Side-chain changes in a minibinder for a mitochondrial translocase subunit

Our target is a mitochondrial import inner membrane translocase subunit from Micromonas pusilla.

Target sequence: MSQGVTPEMQNFLEEEKRKAMFNEVVSKLADVCFDKCVTRPADSLDRYESACLSNCALRYLETGQVIMQRIGRMNQ

Starting minibinder, 77 residues: MDEAFERELERFLRERRRRARARGLSSEELQARRFIDALVIQLMAALYQRLEREGYSPETRARVARIFRRRAEEMLA

Computed backbone of the complex, before any changes:
């Protein structure tokens, strides 16, 4: 226990970890949606595949209402 | 990076800003919208990058981004 991290460095490292976790989650969501909606890769996507991708990804946005409520805890 | 993606991004943000101004939203409401808008942008970017890795044409990727933007605007209206 010889050397500690400053509070400012701790905040920085926590923020970087949170950003990395967030980006990883979003990337995995895109992969999940692609795998569900595009079952056979082709040169292009048809209209159903394109809509499926959009709808799948946006359903996860609806879950983000909980995140908005957490941010909004300050207005409660 | 990609002009087509950035164009859809700019359109999304411009429309969101226009509607927020027309509705006279409070500072707290504007802040909450910024978080959701960032999430939409990140999801759109992730989908776009996955399609790019799969080798889809710029036209196909742009079409998906456009559809995603339009549906996101409808959901958030």
């Amino acid at each position: 226990m010889s050397q500690g991290v400053t509070p400012e460095m701790q905040n920085f490292l926590e923020e970087e970890k949170r950003k990395a976790m967030f980006n990883e989650v979003v990337s995995k969501l895109a992969d999940v949606c692609f795998d569900k909606c595009v079952t056979r890769p082709a040169d292009s996507l048809d209209r159903y595949e394109s809509a499926c991708l959009s709808n799948c990804a946006l359903r996860y946005l609806e879950t983000g209402q909980v995140i908005m409520q957490r941010i909004g805890r300050m207005n409660q | 990076m990609d002009e087509a993606f950035e164009r859809e991004l700019e359109r999304f943000l411009r429309e969101r800003r226009r509607r927020a101004r027309a509705r006279g939203l409070s500072s707290e409401e504007l802040q909450a919208r910024r978080f959701i808008d960032a999430l939409v942008i990140q999801l759109m970017a992730a989908l776009y990058q996955r399609l790019e890795r799969e080798g889809y044409s710029p036209e196909t990727r742009a079409r998906v981004a456009r559809i995603f933007r339009r549906r996101a605007e409808e959901m958030l209206a």

Every structure and every shift in binding here is computed, and none is confirmed by measurement.

1. We begin with p.Arg50Asn, in the binder's second helix, which is predicted to compromise binding severely. Arg50 forms salt bridges with target Asp31 and Asp35 and rests against target Phe34. With asparagine, no reliable bound arrangement emerges, presumably because a short, neutral side chain cannot replace those charge pairs. The starting design remains our incumbent, the best so far.

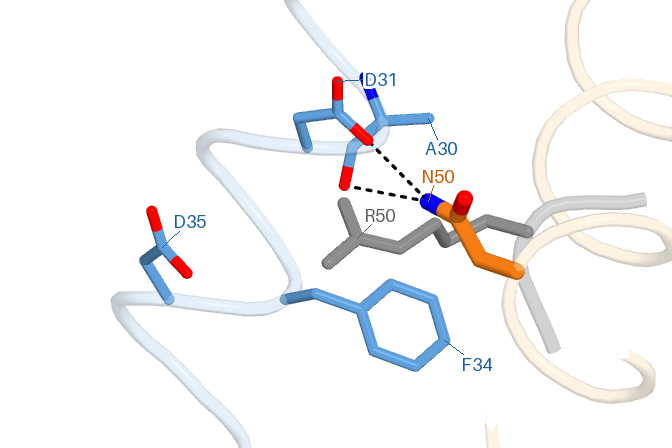
The change p.Arg50Asn, with the old side chain in gray, the new in orange, and target residues including Asp31, Phe34 and Asp35 in blue. Only one of the repeated predictions is pictured each time, with dashes for its possible hydrogen bonds; the text follows the consensus of the predictions, so the two can differ.

2. With p.Arg71Trp, in the binder's third helix, the modelled interaction suffers badly. Arg71 only grazes target Ala51, Ser54, Asn55 and Leu58, yet the tryptophan candidate cannot be placed with confidence. A rigid double ring may fit poorly beside this partly polar patch, where a flexible arginine can adapt.

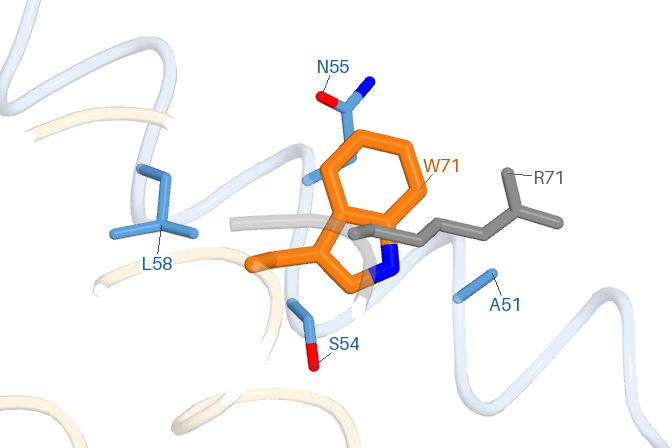
Binder p.Arg71Trp beside target Ala51, Ser54, Asn55 and Leu58.

3. For p.Tyr56Trp, in the loop between those two helices, the model gives greatly impaired binding. Tyr56 lies against target Phe34 and the target loop residues Asp43, Ser44 and Leu45. Tryptophan leaves no convincing complex, which suggests that this site needs something closer to tyrosine's size and shape.

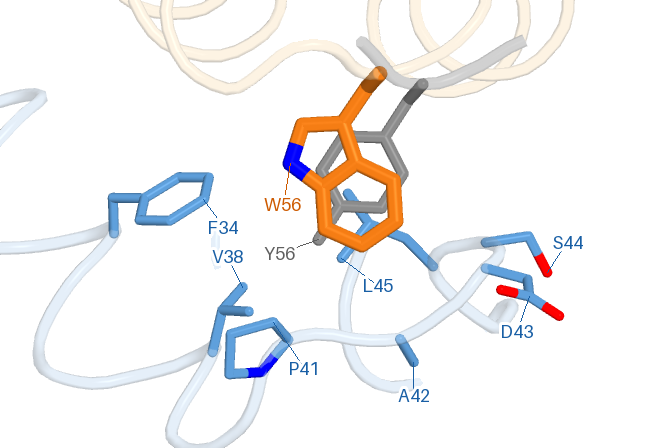
Binder p.Tyr56Trp with target Phe34 and loop residues including Asp43, Ser44 and Leu45.

4. By the prediction, p.Ala72Tyr in the third helix appears to weaken binding. Alanine just brushes target Leu58, whereas tyrosine packs against it. Elsewhere, though, binder Leu43 loses target Leu29 and binder Met75 loses target Leu61. The added bulk may gain its own contact by displacing others.

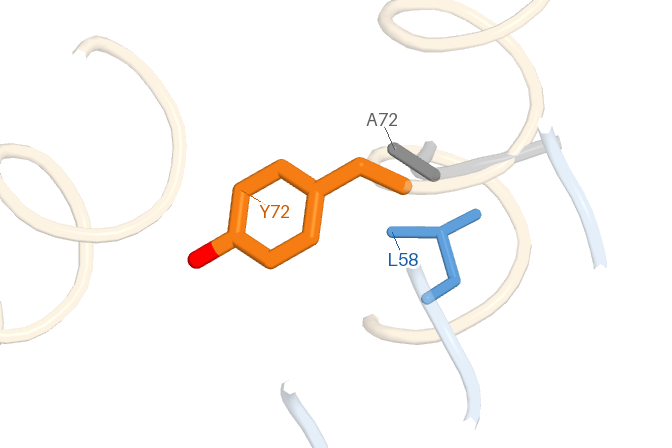
Binder p.Ala72Tyr next to target Leu58.

5. The computed interaction is essentially unaffected by p.Met75Leu, near the end of the third helix. Leucine keeps methionine's contacts with target Leu58 and Leu61 and adds target Glu62. Either hydrophobic side chain seems adequate for these leucines, and the incumbent keeps methionine.

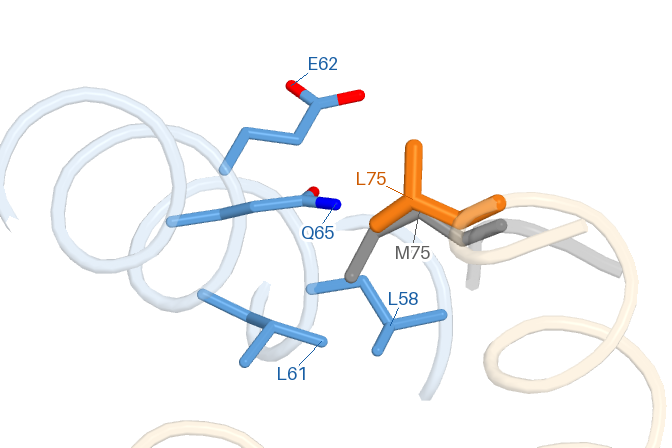
Binder p.Met75Leu with target Leu58, Leu61, Glu62 and Gln65.

6. Back in the second helix, the prediction for p.Arg50Gln is sharply impaired binding. Where arginine pairs with target Asp31 and Asp35 and leans on target Phe34, glutamine yields no dependable placement. Both neutral amides fare badly, so arginine's charge, its reach or both probably matter.

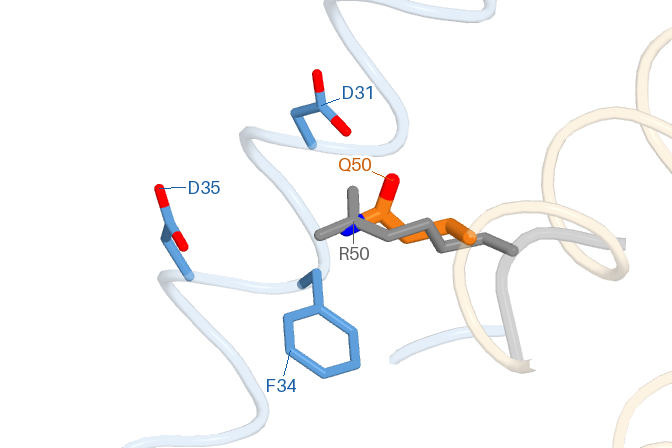
Binder p.Arg50Gln facing target Asp31, Phe34 and Asp35.

7. In the third helix, p.Ile67Leu is predicted to boost binding. Isoleucine hardly reaches target Ser50 and Ser54, while leucine settles against both. Binder Phe35 also gains target Phe22, although the backbone of binder Phe68 loses a hydrogen bond to target Ser54. Moving the side chain's branch outward may improve the fit against these small residues. This candidate becomes the incumbent.

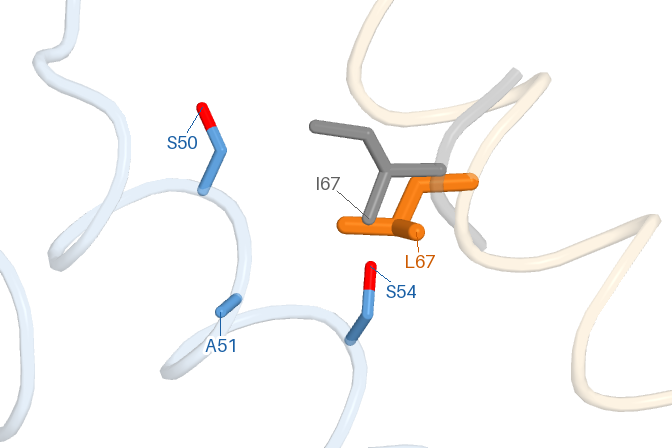
Binder p.Ile67Leu beside target Ser50, Ala51 and Ser54.

8. The modelled interaction suffers with p.Arg53Asp, in the second helix. Arg53 makes a salt bridge to target Asp31, whereas aspartate finds no lasting contact. The likely cost is the lost charge pair, perhaps compounded by bringing a negative charge near an acidic patch.

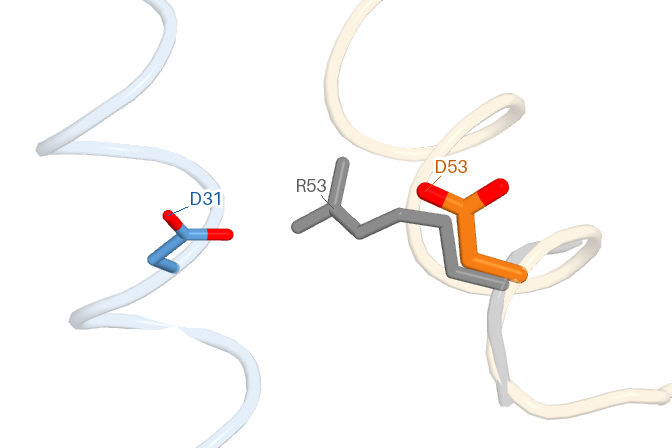
Binder p.Arg53Asp opposite target Asp31.

9. For p.Phe68Trp, in the third helix, the model returns much weaker binding. Tryptophan retains phenylalanine's contacts with target Ala57 and Leu58 and adds target Ser54. But binder Leu47 trades target Ala30 for Leu53, and binder Phe35 and Ile36 lose target Phe22 and Met68, respectively. The larger ring plausibly acts as a wedge, disturbing packing far from itself.

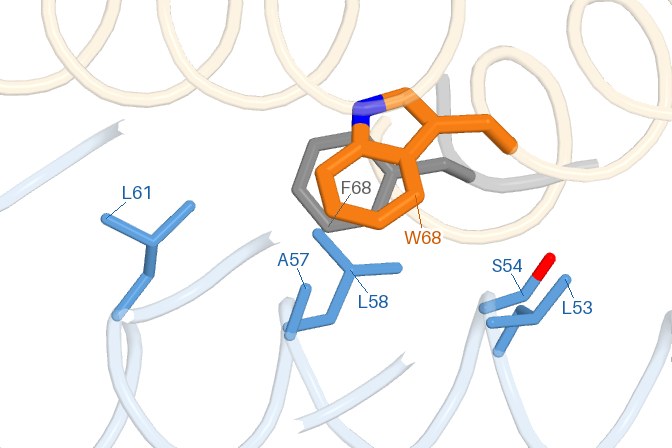
Binder p.Phe68Trp among target Leu53, Ser54, Ala57, Leu58 and Leu61.

10. In the second helix, p.Leu43Tyr is expected to compromise binding. The incumbent's leucine touches target Val26 and Leu61. Tyrosine reaches target Val26, Leu29, Ala30 and Ala57 and hydrogen-bonds to the backbone of target Leu53, while binder Arg71 gains target Ser54. However, binder Val40, Ala46 and Leu47 lose target Leu61, Val26 and Ala30, respectively. One well-connected residue apparently cannot repay the hydrophobic packing its neighbours give up.

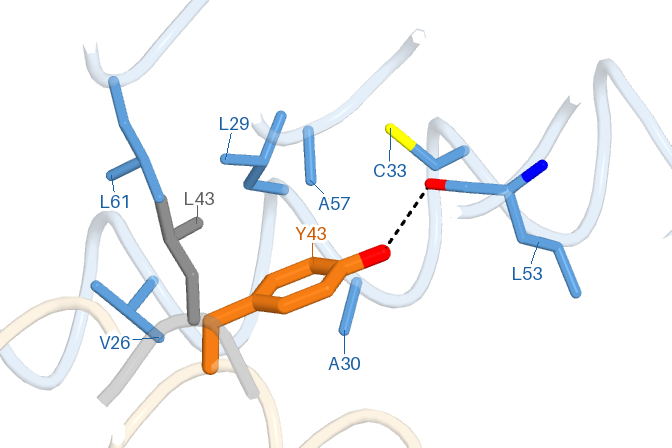
Binder p.Leu43Tyr with target residues including Val26, Leu29, Ala30, Leu53 and Ala57.

11. With p.Leu39Ile, a turn earlier in that helix, the predicted interaction stays about the same. Both isomers sit against target Phe22 and Leu61. Binder Phe35 and Ile36 lose their respective contacts with target Phe22 and Met68, at little apparent cost here. We keep leucine.

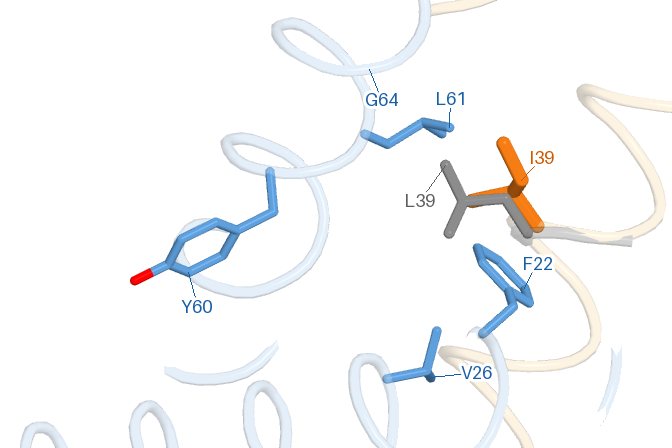
Binder p.Leu39Ile near target Phe22, Val26, Tyr60 and Leu61.

12. The computed outcome for p.Thr60Tyr, early in the third helix, is severely impaired binding. Threonine nestles against Leu45 in the target's loop, and the tyrosine candidate has no trustworthy bound structure. There may simply be too little room for an aromatic ring.

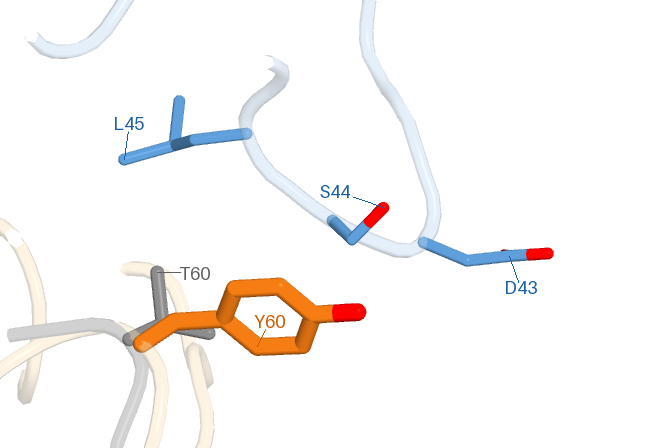
Binder p.Thr60Tyr beside target Asp43, Ser44 and Leu45.

13. In the binder's first helix, p.Leu13Arg appears neutral in the prediction. Neither residue holds a contact with the target, which probably explains why exchanging a hydrophobic side chain for a charged one matters so little. The change is not carried forward.

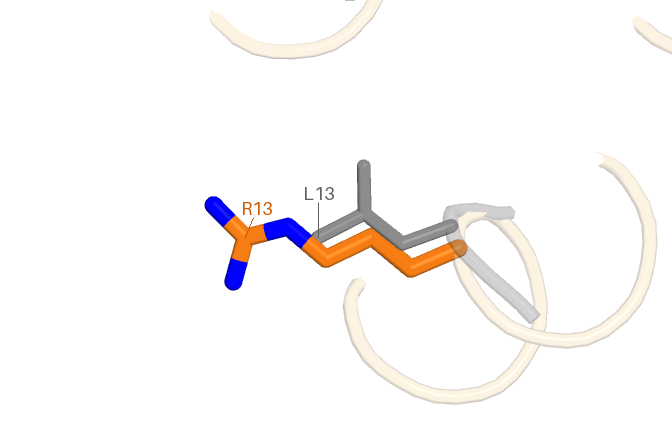
Binder p.Leu13Arg, with no target residue near enough to draw.

14. The modelled interaction weakens with p.Gln49Glu, in the second helix. Neither side chain engages the target steadily, though binder Ile36 loses target Met68. The local contacts do not explain this result; longer-range repulsion from target Asp31 and Asp35 is only a possibility.

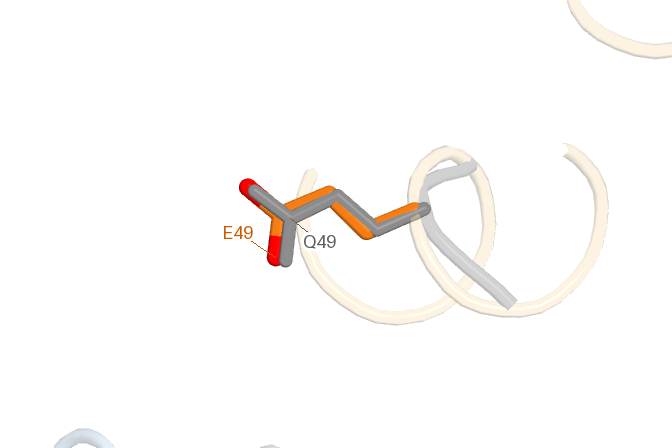
Binder p.Gln49Glu, with no target residue within drawing distance.

15. For p.Leu39Phe, in the second helix, the model gives practically unaltered binding. The ring keeps leucine's contacts with target Phe22 and Leu61 and adds target Val26, Leu29 and Tyr60, while binder Leu43 shifts from target Leu61 to Ala57. This hydrophobic patch seems to have spare room, but filling it brings no clear gain, so leucine stays.

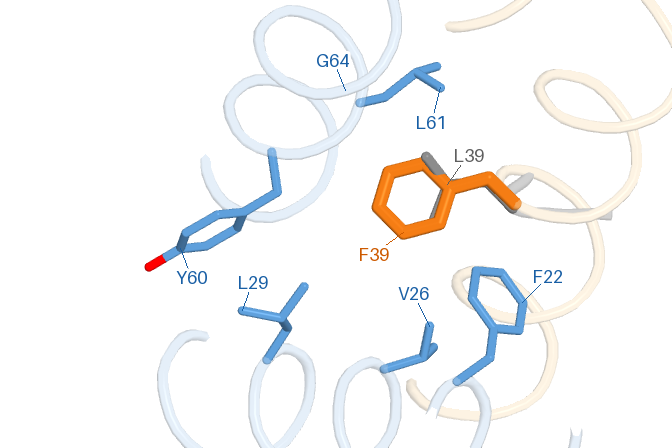
Binder p.Leu39Phe among target Phe22, Val26, Leu29, Tyr60 and Leu61.

16. In the third helix, p.Phe68Ile is predicted to boost binding greatly. Phenylalanine lies against target Ala57 and Leu58, and isoleucine against target Ser54 and Ala57. Binder Leu43 gains target Ala57, binder Tyr56 hydrogen-bonds to the backbone of target Ala42, and binder Arg71 hydrogen-bonds to target Ser54. Set beside the tryptophan result, this suggests that a smaller hydrophobic residue lets the surfaces seat more closely. This candidate becomes the incumbent.

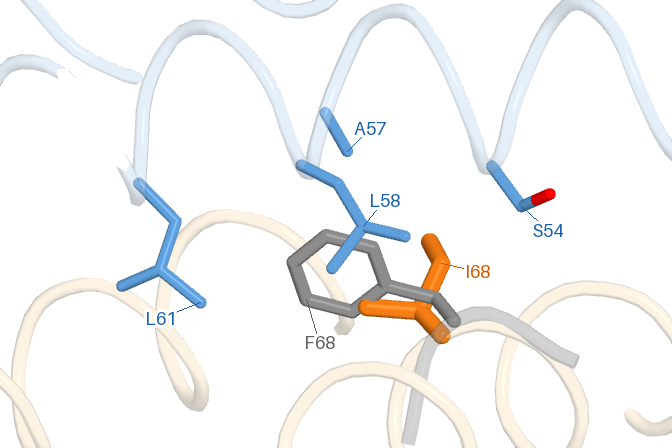
Binder p.Phe68Ile facing target Ser54, Ala57, Leu58 and Leu61.

17. With p.Leu47Arg, in the second helix, the computed interaction suffers heavily. Leucine covers target Ala30, whereas the arginine candidate finds no credible binding position. A long, charged side chain is probably costly to bury against this small nonpolar residue, even with target aspartates nearby.

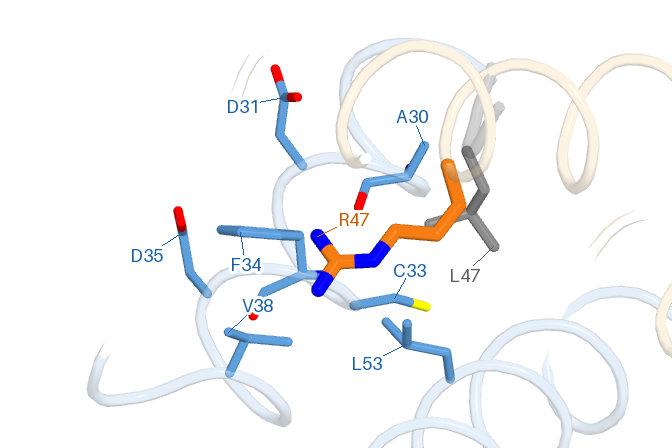
Binder p.Leu47Arg, overlaid on the earlier design's pose, with target residues including Ala30, Asp31, Phe34 and Asp35.

18. The prediction for p.Leu39Pro, also in the second helix, is greatly impaired binding. Proline keeps target Phe22 but loses target Leu61. Binder Phe35 lets go of target Phe22 and Met68, and binder Ile36 of target Gln65. Since isoleucine and phenylalanine are tolerated here, the likely problem is helix distortion: proline lacks the backbone hydrogen needed for a helical hydrogen bond.

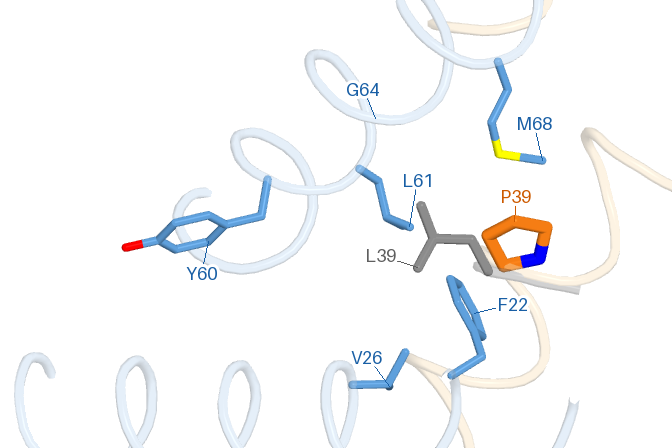
Binder p.Leu39Pro near target residues including Phe22, Leu61 and Met68.

The best design overall is candidate 16, which carries p.Ile67Leu and p.Phe68Ile and is predicted to bind far better than the starting design.

Final sequence: MDEAFERELERFLRERRRRARARGLSSEELQARRFIDALVIQLMAALYQRLEREGYSPETRARVARLIRRRAEEMLA

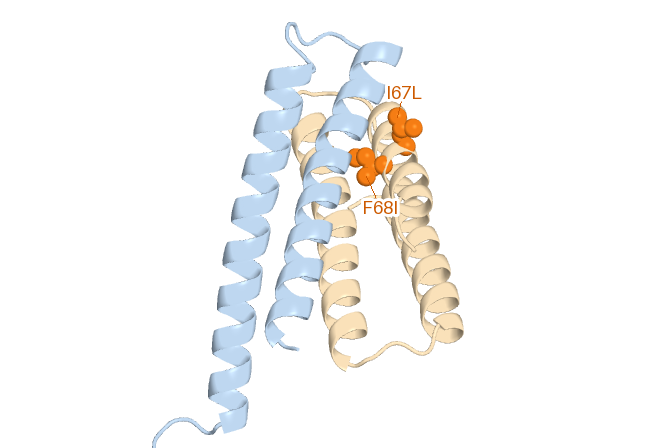
The whole final complex, with the target in pale blue, the binder in pale orange, and the changed binder side chains Leu67 and Ile68 as orange spheres.

So what does this target want from a binder? Along the binder's second helix, the predictions favor a hydrophobic face, with Phe35, Ile36, Leu39, Val40, Leu43, Ala46 and Leu47 covering target Phe22, Val26, Ala30, Ala57, Leu61 and Met68. Binder position 39 accepts leucine, isoleucine or phenylalanine, while leucine is preferred over the alternatives tried at 43 and 47. Further along, the predictions favor long, positive side chains: binder Arg50 for target Asp31 and Asp35, and binder Arg53 for target Asp31.

Against the target's loop around Leu45, they favor binder Tyr56 and a compact Thr60. In the third helix, they favor medium-sized aliphatic residues, Leu67 and Ile68, against the patch formed by target Ser54 and Ala57. Binder Arg71 supplies hydrogen bonds to target Ser54 and Asn55, and either methionine or leucine at binder position 75 covers target Leu58 and Leu61.

On the binder, the predictions disfavor larger aromatic residues at 43, 56, 60, 68, 71 and 72, neutral amides at 50, acidic residues at 49 and 53, arginine at 47 and proline at 39. Above all, they favor side chains sized to let the whole interface fit together, over those that add contacts at their neighbours' expense.